User: The target is an N-terminal domain-containing protein from Eubacteriales.

Target sequence: MTNEMIIFNERIRLMNEGILEGTGNRIVVEDVEGNKLELDEPEEIHTFLGWKKLGYSVMKGQKAISKLVIWKHVIKKAKSENEEDDEKMFQKLAFFFKASQVEPLKEQKGV

Starting binder: SESPMARGRRIYRRYQRAAEEGNPEDMVPSEAEVASMSNADARALALVNGLNPSDYSNKQIRKILLHLAGDGDIVVDDDDD

Structure prediction before any mutation:
């Protein structure tokens, strides 16, 4: 299962629990038995670093709404055009936040 | 004496506790924290997170550590000077 699928399934679960809202985009999902369901696409969730890349910081005091084991892919770029990149994969617990838990960054340099 | 794995678990536990206590800025090591870690600490933290530290230089390890808490791929260069 890809990280995109892992995270998407969690977004569905959270929306069903009332923690996430729909975005207004209608999508079709398929359960493990092949049954198709149409639903509103759930809000996105991102890790702390994921939100930071988007220009947002998680506000102090906010707690992760989900903890998911995801795949981490480490790619070591080859220096020679005759060699292939080296890839390693492992699993890691990651912590996710929704949009209401974040605020915009303002050219922050406090890292 | 403390093994590299035990050392890594001790360091990593701090970041896990930050998430549970609602301190999201402390969930990831800062650039300054990663830079100030000894090579032994950085490698121990990588080890506990599932990396084989012998596959990577000290510079590559530090770059990986900065992105471990994210959800994207981590790219390091072979050039590690």
């Amino acid at each position: 299962m890809t990280n995109e699928m892992i995270i998407f399934n969690e977004r569905i679960r959270l929306m069903n629990e009332g923690i996430l809202e729909g975005t207004g985009n209608r999508i079709v999902v398929e359960d493990v038995e092949g049954n198709k369901l149409e639903l509103d696409e759930p809000e996105e969730i991102h890790t702390f670093l994921g939100w930071k890349k988007l220009g947002y910081s998680v506000m102090k005091g906010q707690k992760a709404i989900s903890k998911l084991v995801i795949w981490k892919h480490v790619i070591k770029k080859a220096k020679s055009e005759n060699e292939e990149d080296d890839e390693k994969m492992f699993q890691k617990l990651a912590f996710f936040f929704k949009a209401s838990q974040v605020e915009p960054l303002k050219e922050q340099k406090g890292v | 004496s403390e093994s590299p794995m035990a050392r890594g678990r001790r360091i990593y536990r701090r970041y896990q506790r930050a998430a549970e206590e609602g301190n999201p800025e402390d969930m990831v090591p800062s650039e300054a924290e990663v830079a100030s870690m000894s090579n032994a600490d950085a490698r121990a933290l990588a080890l506990v997170n599932g990396l084989n530290p012998s596959d990577y230089s000290n510079k590559q390890i530090r770059k990986i550590l900065l992105h471990l808490a994210g959800d994207g791929d981590i790219v390091v260069d072979d050039d590690d000077d």

Model: All structures and binding outcomes here are computed predictions, not experimental measurements.

User: The first candidate makes p.Glu25Asp, p.Asp55Ile and p.Asn58Glu in the binder. Glu25 grazes target Phe48, Asp55's backbone hydrogen-bonds to target Lys76, and Asn58 has no steady partner. How does it rank against the starting baseline?

Model: Level in predicted binding, so the baseline stays. Ile55 trades the hydrogen bond for packing on target Lys88, perhaps an even exchange. The other replacements hardly engage the target.

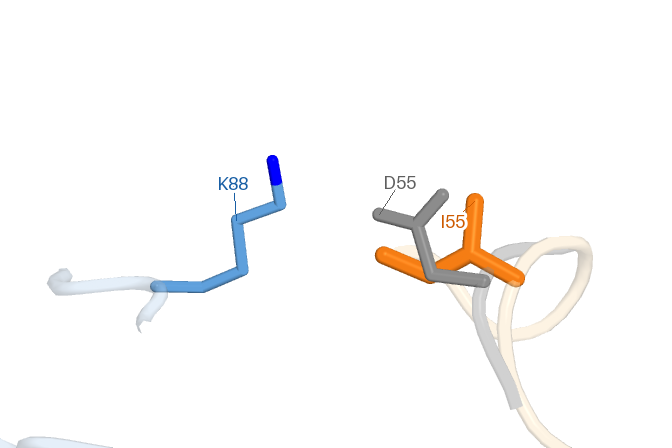
Binder p.Asp55Ile beside target Lys88, with the old side chain gray, the new one orange and target residues blue. Throughout, dashed lines are the polar contacts of just the one model drawn; the description keeps to bonds found in a majority of the models.

User: Are p.Gln16Val and p.Asp71Glu harmful or helpful? Gln16, in the binder's first helix, has no steady contact, and loop residue Asp71 rests on target Thr47.

Model: Helpful, by prediction, and both enter the baseline. Val16 packs on target Phe95, while Glu71 hydrogen-bonds to target His46 and Thr47. Added hydrophobic contact and a longer-reaching carboxylate could each contribute.

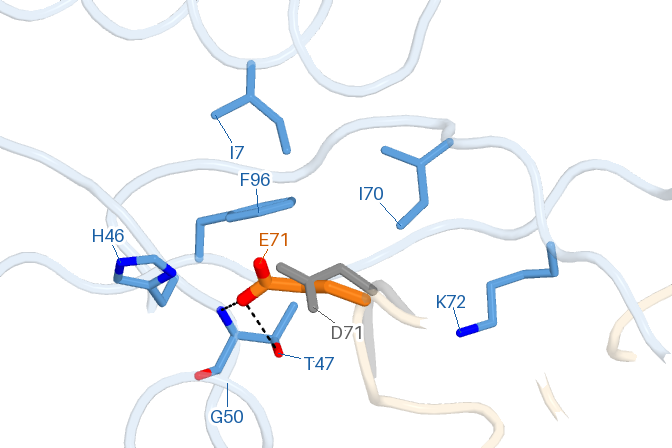
Binder p.Asp71Glu with target His46, Thr47 and Phe96.

User: Binder Asn49 packs on target Lys92, Leu51 lies against target Phe90, and Asp79 brushes target Lys79. Do p.Asn49Asp, p.Leu51Ser and p.Asp79Val make the association less stable?

Model: Yes, far less stable in the model, so they are dropped. No reliable binding arrangement emerges. Polar serine may suit the phenylalanine poorly, but the cause cannot be isolated.

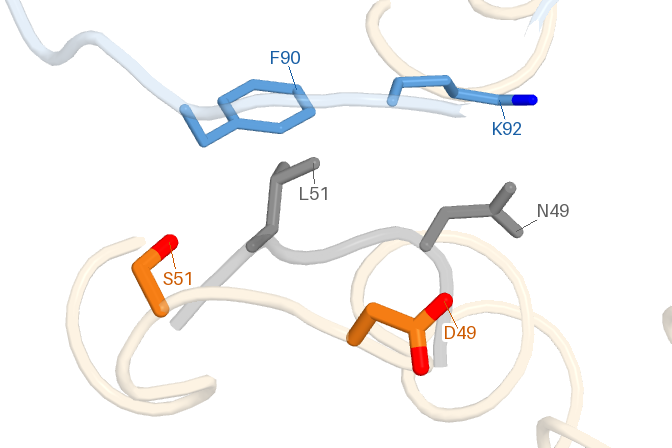
Binder p.Asn49Asp and p.Leu51Ser, overlaid on the earlier design's pose, with target Phe90 and Lys92.

User: Rate p.Tyr56His with p.Asp78Asn. Binder Tyr56 packs on target Val74 and Lys76; Asp78 touches target Lys79 and sits near the like-charged target Glu83.

Model: Predicted neutral, and not retained. His56 keeps only the Val74 contact. Asn78 removes the charge conflict and hydrogen-bonds to the backbone of target Lys77, so small gains and losses may cancel.

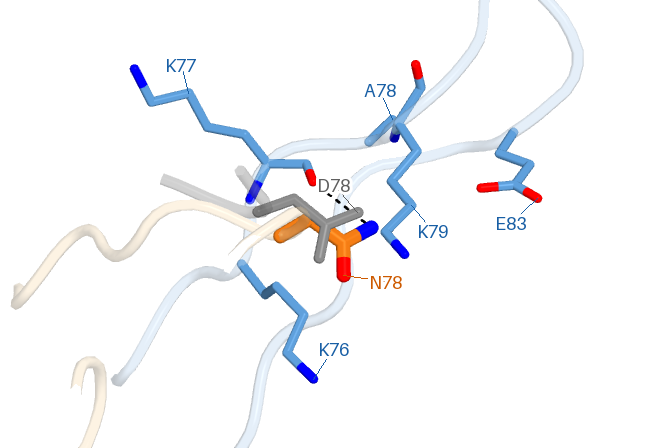
Binder p.Asp78Asn with target Lys76, Lys77, Lys79 and Glu83.

User: Where do p.Val16Gln and p.Asn49Glu rank? The old side chains pack on target Phe95 and Lys92, respectively.

Model: Below the baseline in predicted binding. Glu49 forms a salt bridge with Lys92, but Gln16 loses Phe95, and binder Glu20 loses its bridge to target Lys67. The new ion pair apparently cannot offset these losses.

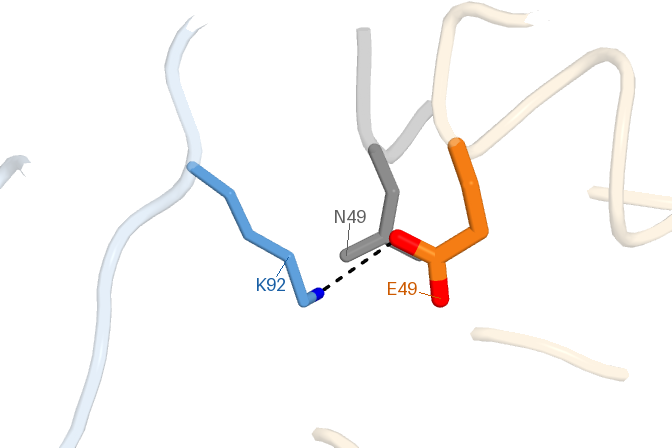
Binder p.Asn49Glu beside target Lys92.

User: Binder loop residue Ala69 makes only glancing contact with target Thr47 and Leu49. Is p.Ala69Asp harmful or helpful?

Model: Very helpful in the prediction, and it joins the baseline. Asp69 hydrogen-bonds to the backbone of target Phe48 and Leu49, and its own backbone bonds to Thr47. A target helix begins here, so the carboxylate probably caps its free amide groups, outweighing some contacts that binder Glu71 loses.

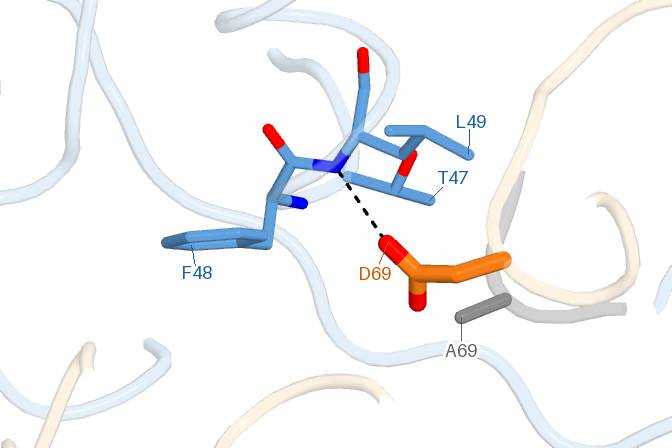
Binder p.Ala69Asp with target Thr47, Phe48 and Leu49.

User: Do p.Gly22Asn, p.Glu71Leu and p.Val76Trp destabilize the complex? Binder Gly22 and Val76 bond backbone to backbone, the former with target Gly61 and the latter with target Ile75 and Lys77. Glu71 hydrogen-bonds to target His46 and Thr47.

Model: Yes, severely, according to the model, which finds no trustworthy pose. The baseline holds. Leucine cannot make glutamate's side-chain hydrogen bonds, and the other replacements may crowd backbone pairings, though any of them could be responsible.

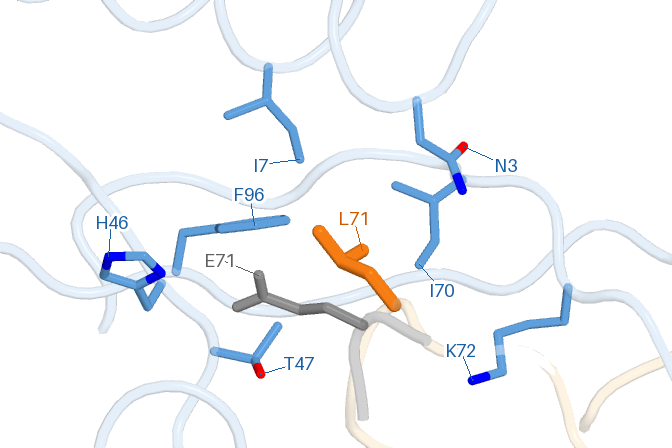
Binder p.Glu71Leu with target His46, Thr47 and Lys72.

User: Rate p.Asp69Gly, where the binder's aspartate bonds to the backbone of target Phe48 and Leu49.

Model: It is predicted to hurt badly and is discarded. Gly69 keeps the backbone bond to target Thr47 but loses the side-chain bonds, supporting the idea that the carboxylate anchors this loop. Glycine's flexibility may add to the cost.

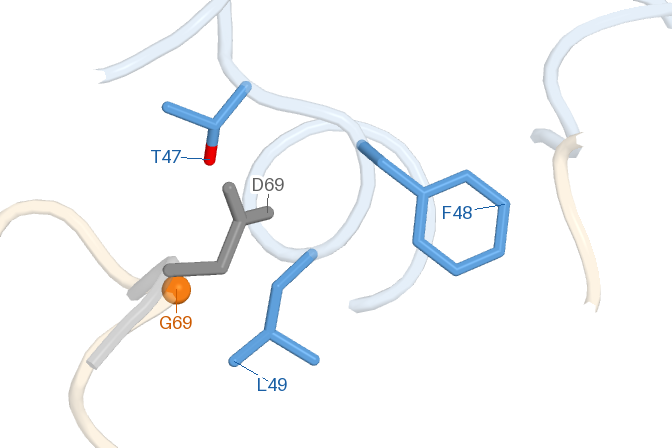
Binder p.Asp69Gly with target Thr47, Phe48 and Leu49.

User: How do p.Asn49Gln, p.Asp55Phe and p.Val76Leu rank together? Binder Asn49 touches target Lys92, Asp55 meets target Lys76 and Lys88, and Val76 pairs with the target strand while packing on Lys76.

Model: Above the baseline in predicted binding, and all are carried forward. Gln49 and Phe55 keep the same partners, while Leu76 also reaches target Val74. Fuller nonpolar packing is a plausible reason, though no single replacement can take credit.

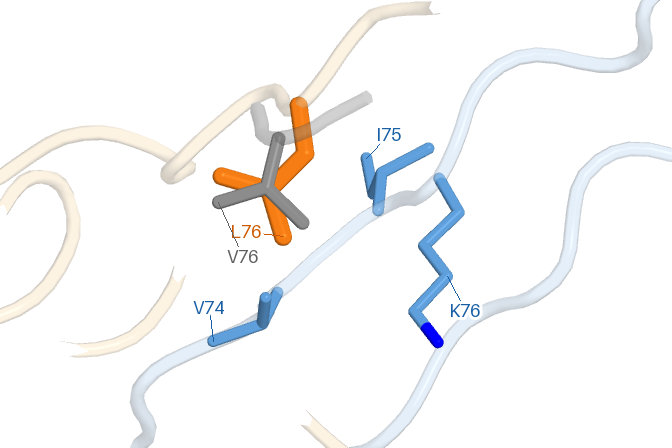
Binder p.Val76Leu with target Val74, Ile75 and Lys76.

User: Binder Gly70 hydrogen-bonds through its backbone to target Lys72. Is p.Gly70Pro harmful or helpful?

Model: Very harmful, as modelled, so glycine stays. Pro70 keeps that bond and touches target Leu49, but binder Asp69 loses its bond to target Phe48. The loop probably needs a shape that glycine permits.

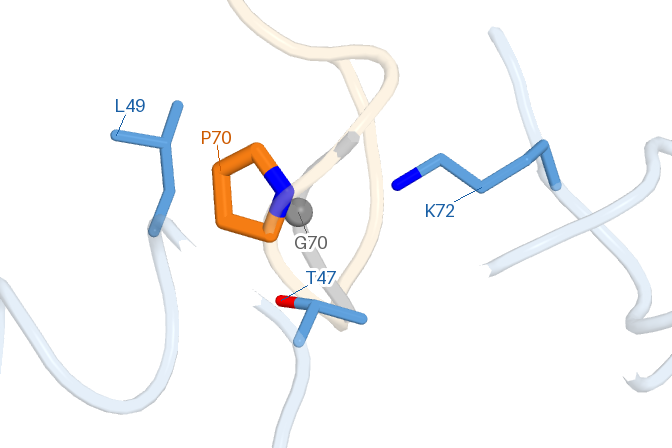
Binder p.Gly70Pro with target Thr47, Leu49 and Lys72.

User: Do p.Glu21Gln and p.Tyr56Phe make association less stable? Binder Glu21 skims target Gly61 and Lys63, and Tyr56 packs on target Val74 and Lys76.

Model: No, predicted stability is about the same, and neither is kept. Gln21 remains peripheral. Phe56 preserves the packing and adds target Lys88, suggesting that the hydroxyl is dispensable.

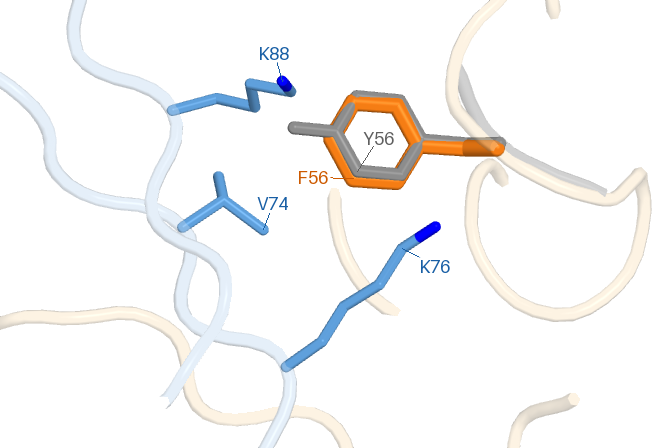
Binder p.Tyr56Phe with target Val74, Lys76 and Lys88.

User: Rate p.Glu20Arg, p.Leu51Ala and p.Asp78Glu. Binder Glu20 forms a salt bridge with target Lys67, while Leu51 and Asp78 touch target Phe90 and Lys79, respectively.

Model: Neutral in the prediction, leaving the baseline unchanged. Arg20 puts positive charge near Lys67, Ala51 still meets Phe90, and Glu78 only grazes Lys79. The contacts don't explain why reversing the charge is tolerated.

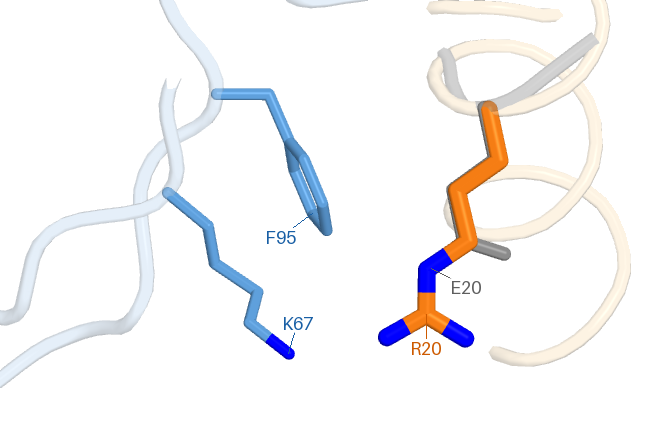
Binder p.Glu20Arg with target Lys67 and Phe95.

User: Where do p.Val28Ala, p.Phe55Ala and p.Gly70Tyr rank? Binder Val28 packs on target Phe48, Phe55 on target Lys88, and Gly70's backbone bonds to target Lys72.

Model: Far below the baseline in predicted binding. Both alanines give up their packing, while Tyr70 reaches target Leu49, Gly50 and Lys53. Lost nonpolar contact and a loop strained without its glycine could both contribute.

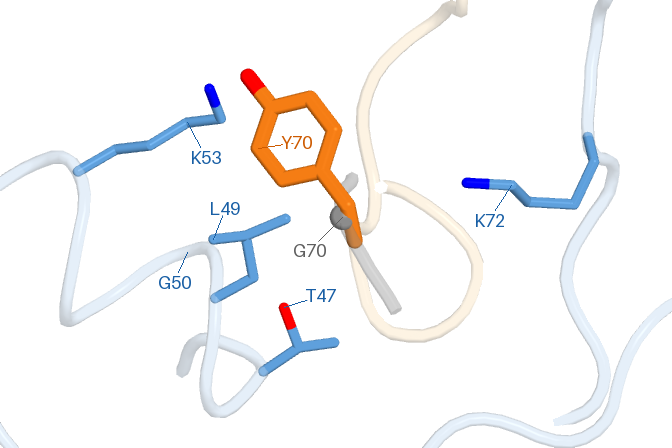
Binder p.Gly70Tyr with target Leu49, Gly50, Lys53 and Lys72.

User: Are p.Ala19Trp, p.Met27Tyr and p.Leu76Glu harmful or helpful? Binder Ala19 packs on target Phe95; Met27 on target Phe48, Val58 and Phe97; and Leu76 on target Val74 and Lys76.

Model: The set is predicted to be very harmful and is dropped. Trp19 keeps its partners, Tyr27 trades Phe97 for a bond to the backbone of target Gln62, and Glu76 retains only backbone pairing. Crowding and lost hydrophobic packing are possible causes.

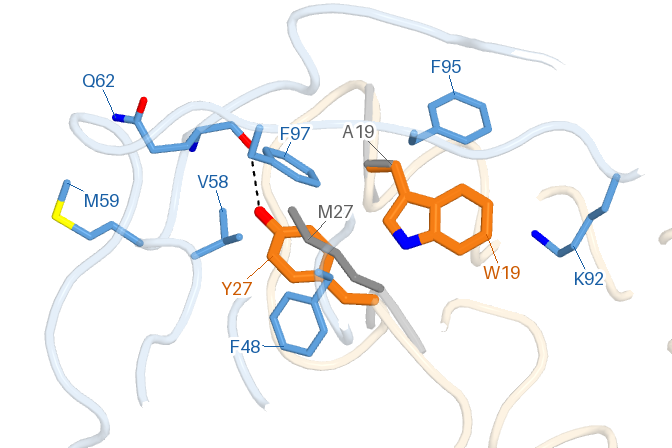
Binder p.Met27Tyr and p.Ala19Trp with target Phe48, Val58, Gln62, Phe95 and Phe97.

User: Does p.Met27Trp alone destabilize the complex, given that the methionine sits against target Phe48, Val58 and Phe97?

Model: Yes, modelled association becomes less stable, so methionine stays. Trp27 touches the same residues, but binder Pro24 loses target Met59 and binder Glu25 loses its bridge to target Lys60. Flexible methionine probably fits this patch better than a rigid ring.

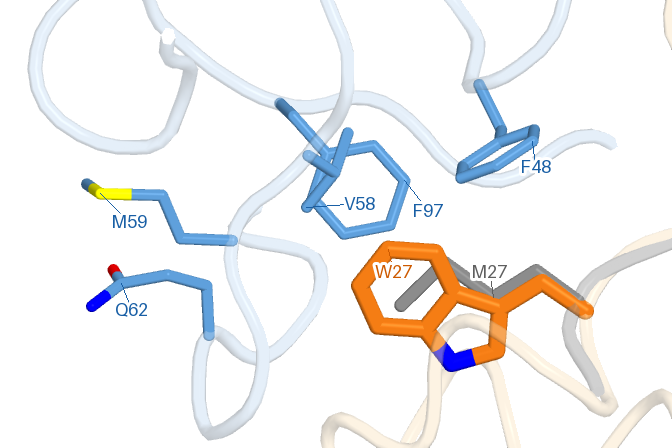
Binder p.Met27Trp with target Phe48, Val58, Met59 and Phe97.

User: Rate p.Gly50Phe, p.Phe55Tyr and p.Glu71Ala. Binder Gly50 grazes target Phe90 and Gln91, Phe55 packs on target Lys88, and Glu71 bonds to target His46 and Thr47.

Model: They hurt greatly in the prediction and are not adopted. Tyr55 gains a hydrogen bond to target Asp86 and Phe50 stays marginal, but Ala71 loses glutamate's bonds. That loss may dominate, although replacing Gly50 could also strain the binder.

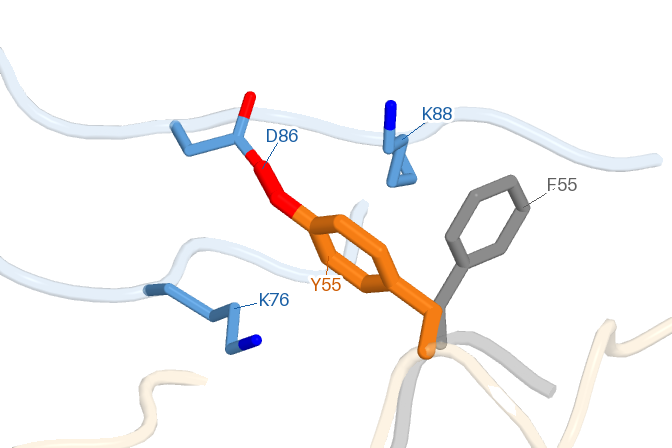
Binder p.Phe55Tyr with target Lys76, Asp86 and Lys88.

User: How does p.Asp69Glu rank? The binder's aspartate bonds to the start of the target helix at Phe48 and Leu49.

Model: Level with the baseline in predicted binding, so aspartate remains. Glu69 loses the backbone bond to target Thr47 but still bonds to both helix residues. The carboxylate seems to matter more than side-chain length.

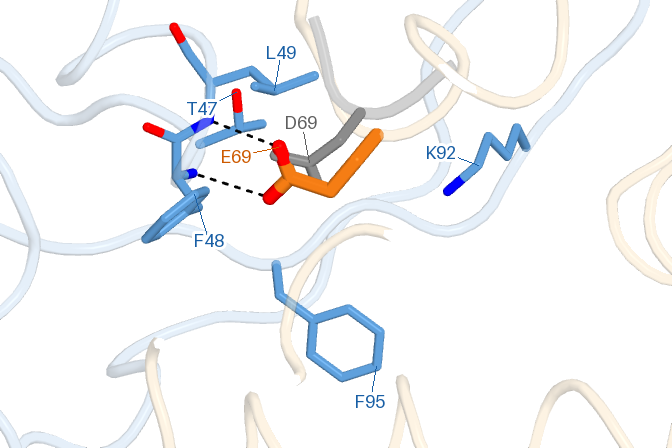
Binder p.Asp69Glu with target Thr47, Phe48 and Leu49.

User: Are p.Met27Leu, p.Glu71Leu and p.Leu76Gln harmful or helpful? Binder Met27 packs on target Phe48, Val58 and Phe97, Glu71 bonds to target His46 and Thr47, and Leu76 covers target Val74 and Lys76.

Model: Harmful, by prediction, and none is kept. Leu27 loses Val58, Gln76 loses Val74, and Leu71 exchanges hydrogen bonds for packing on target Ile7 and Ile70. That new packing apparently fails to compensate.

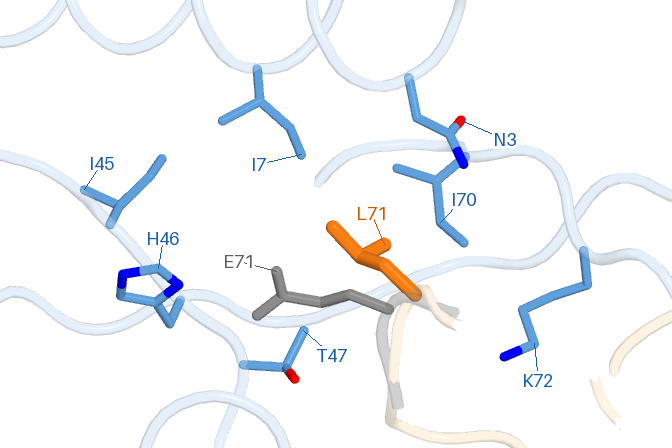
Binder p.Glu71Leu with target Ile7, His46, Thr47 and Ile70.

User: Do p.Gly22Ala, p.Phe55Ile and p.Tyr56Asp make association less stable? Binder Gly22 bonds to the backbone of target Gly61, Phe55 packs on target Lys88, and Tyr56 on target Val74 and Lys76.

Model: Yes, much less stable in the model, so the baseline stands. Ala22 loses the backbone bond and Ile55 makes little contact. Asp56 forms salt bridges with Lys76 and Lys88 but leaves Val74. These ion pairs seem insufficient to replace the lost packing and backbone pairing.

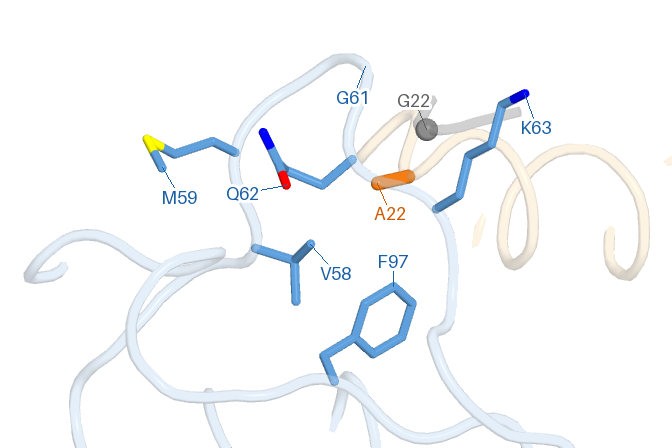
Binder p.Gly22Ala with target Gly61 and Gln62.

User: Which design is best overall?

Model: The one combining p.Gln16Val, p.Asn49Gln, p.Asp55Phe, p.Ala69Asp, p.Asp71Glu and p.Val76Leu. Its predicted binding is far better than the starting design's, with a confidently modelled interface.

Final binder: SESPMARGRRIYRRYVRAAEEGNPEDMVPSEAEVASMSNADARALALVQGLNPSFYSNKQIRKILLHLDGEGDIVLDDDDD

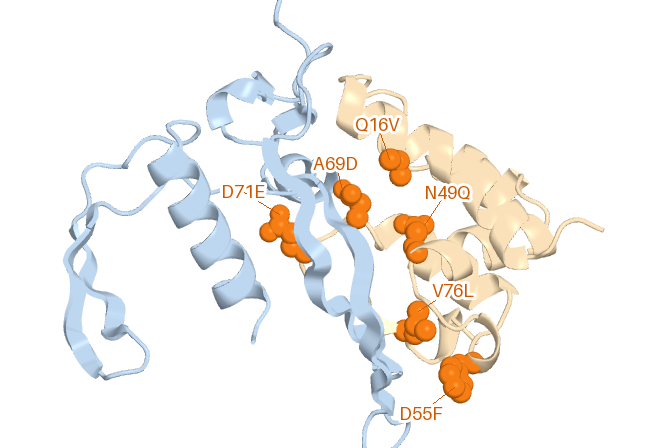
The whole final complex, with the target pale blue, the binder pale orange and side chains that differ from the start as orange spheres.

User: What does this target want from a binder?

Model: The predictions most clearly favor a carboxylate, aspartate or glutamate, at binder position 69 to cap the target helix at Phe48 and Leu49. Beside it, they favor glycine at 70 and, on evidence from combined replacements, glutamate at 71 for target His46 and Thr47.

They also favor methionine at binder position 27 against target Phe48, Val58 and Phe97. More tentatively, they support valine at 16 on target Phe95, glycine at 22 beside target Gly61, and rings at 55 and 56 over target Lys88, Lys76 and Val74. Binder residues 74 to 76 pair with the target strand, with leucine at 76 covering Val74.

The predictions argue against removing the carboxylates at 69 and 71, replacing glycine at 22 or 70, or placing bulky rings at 27. Although the target is rich in lysine, candidates that gain salt bridges to it while giving up nonpolar packing are predicted to bind less well.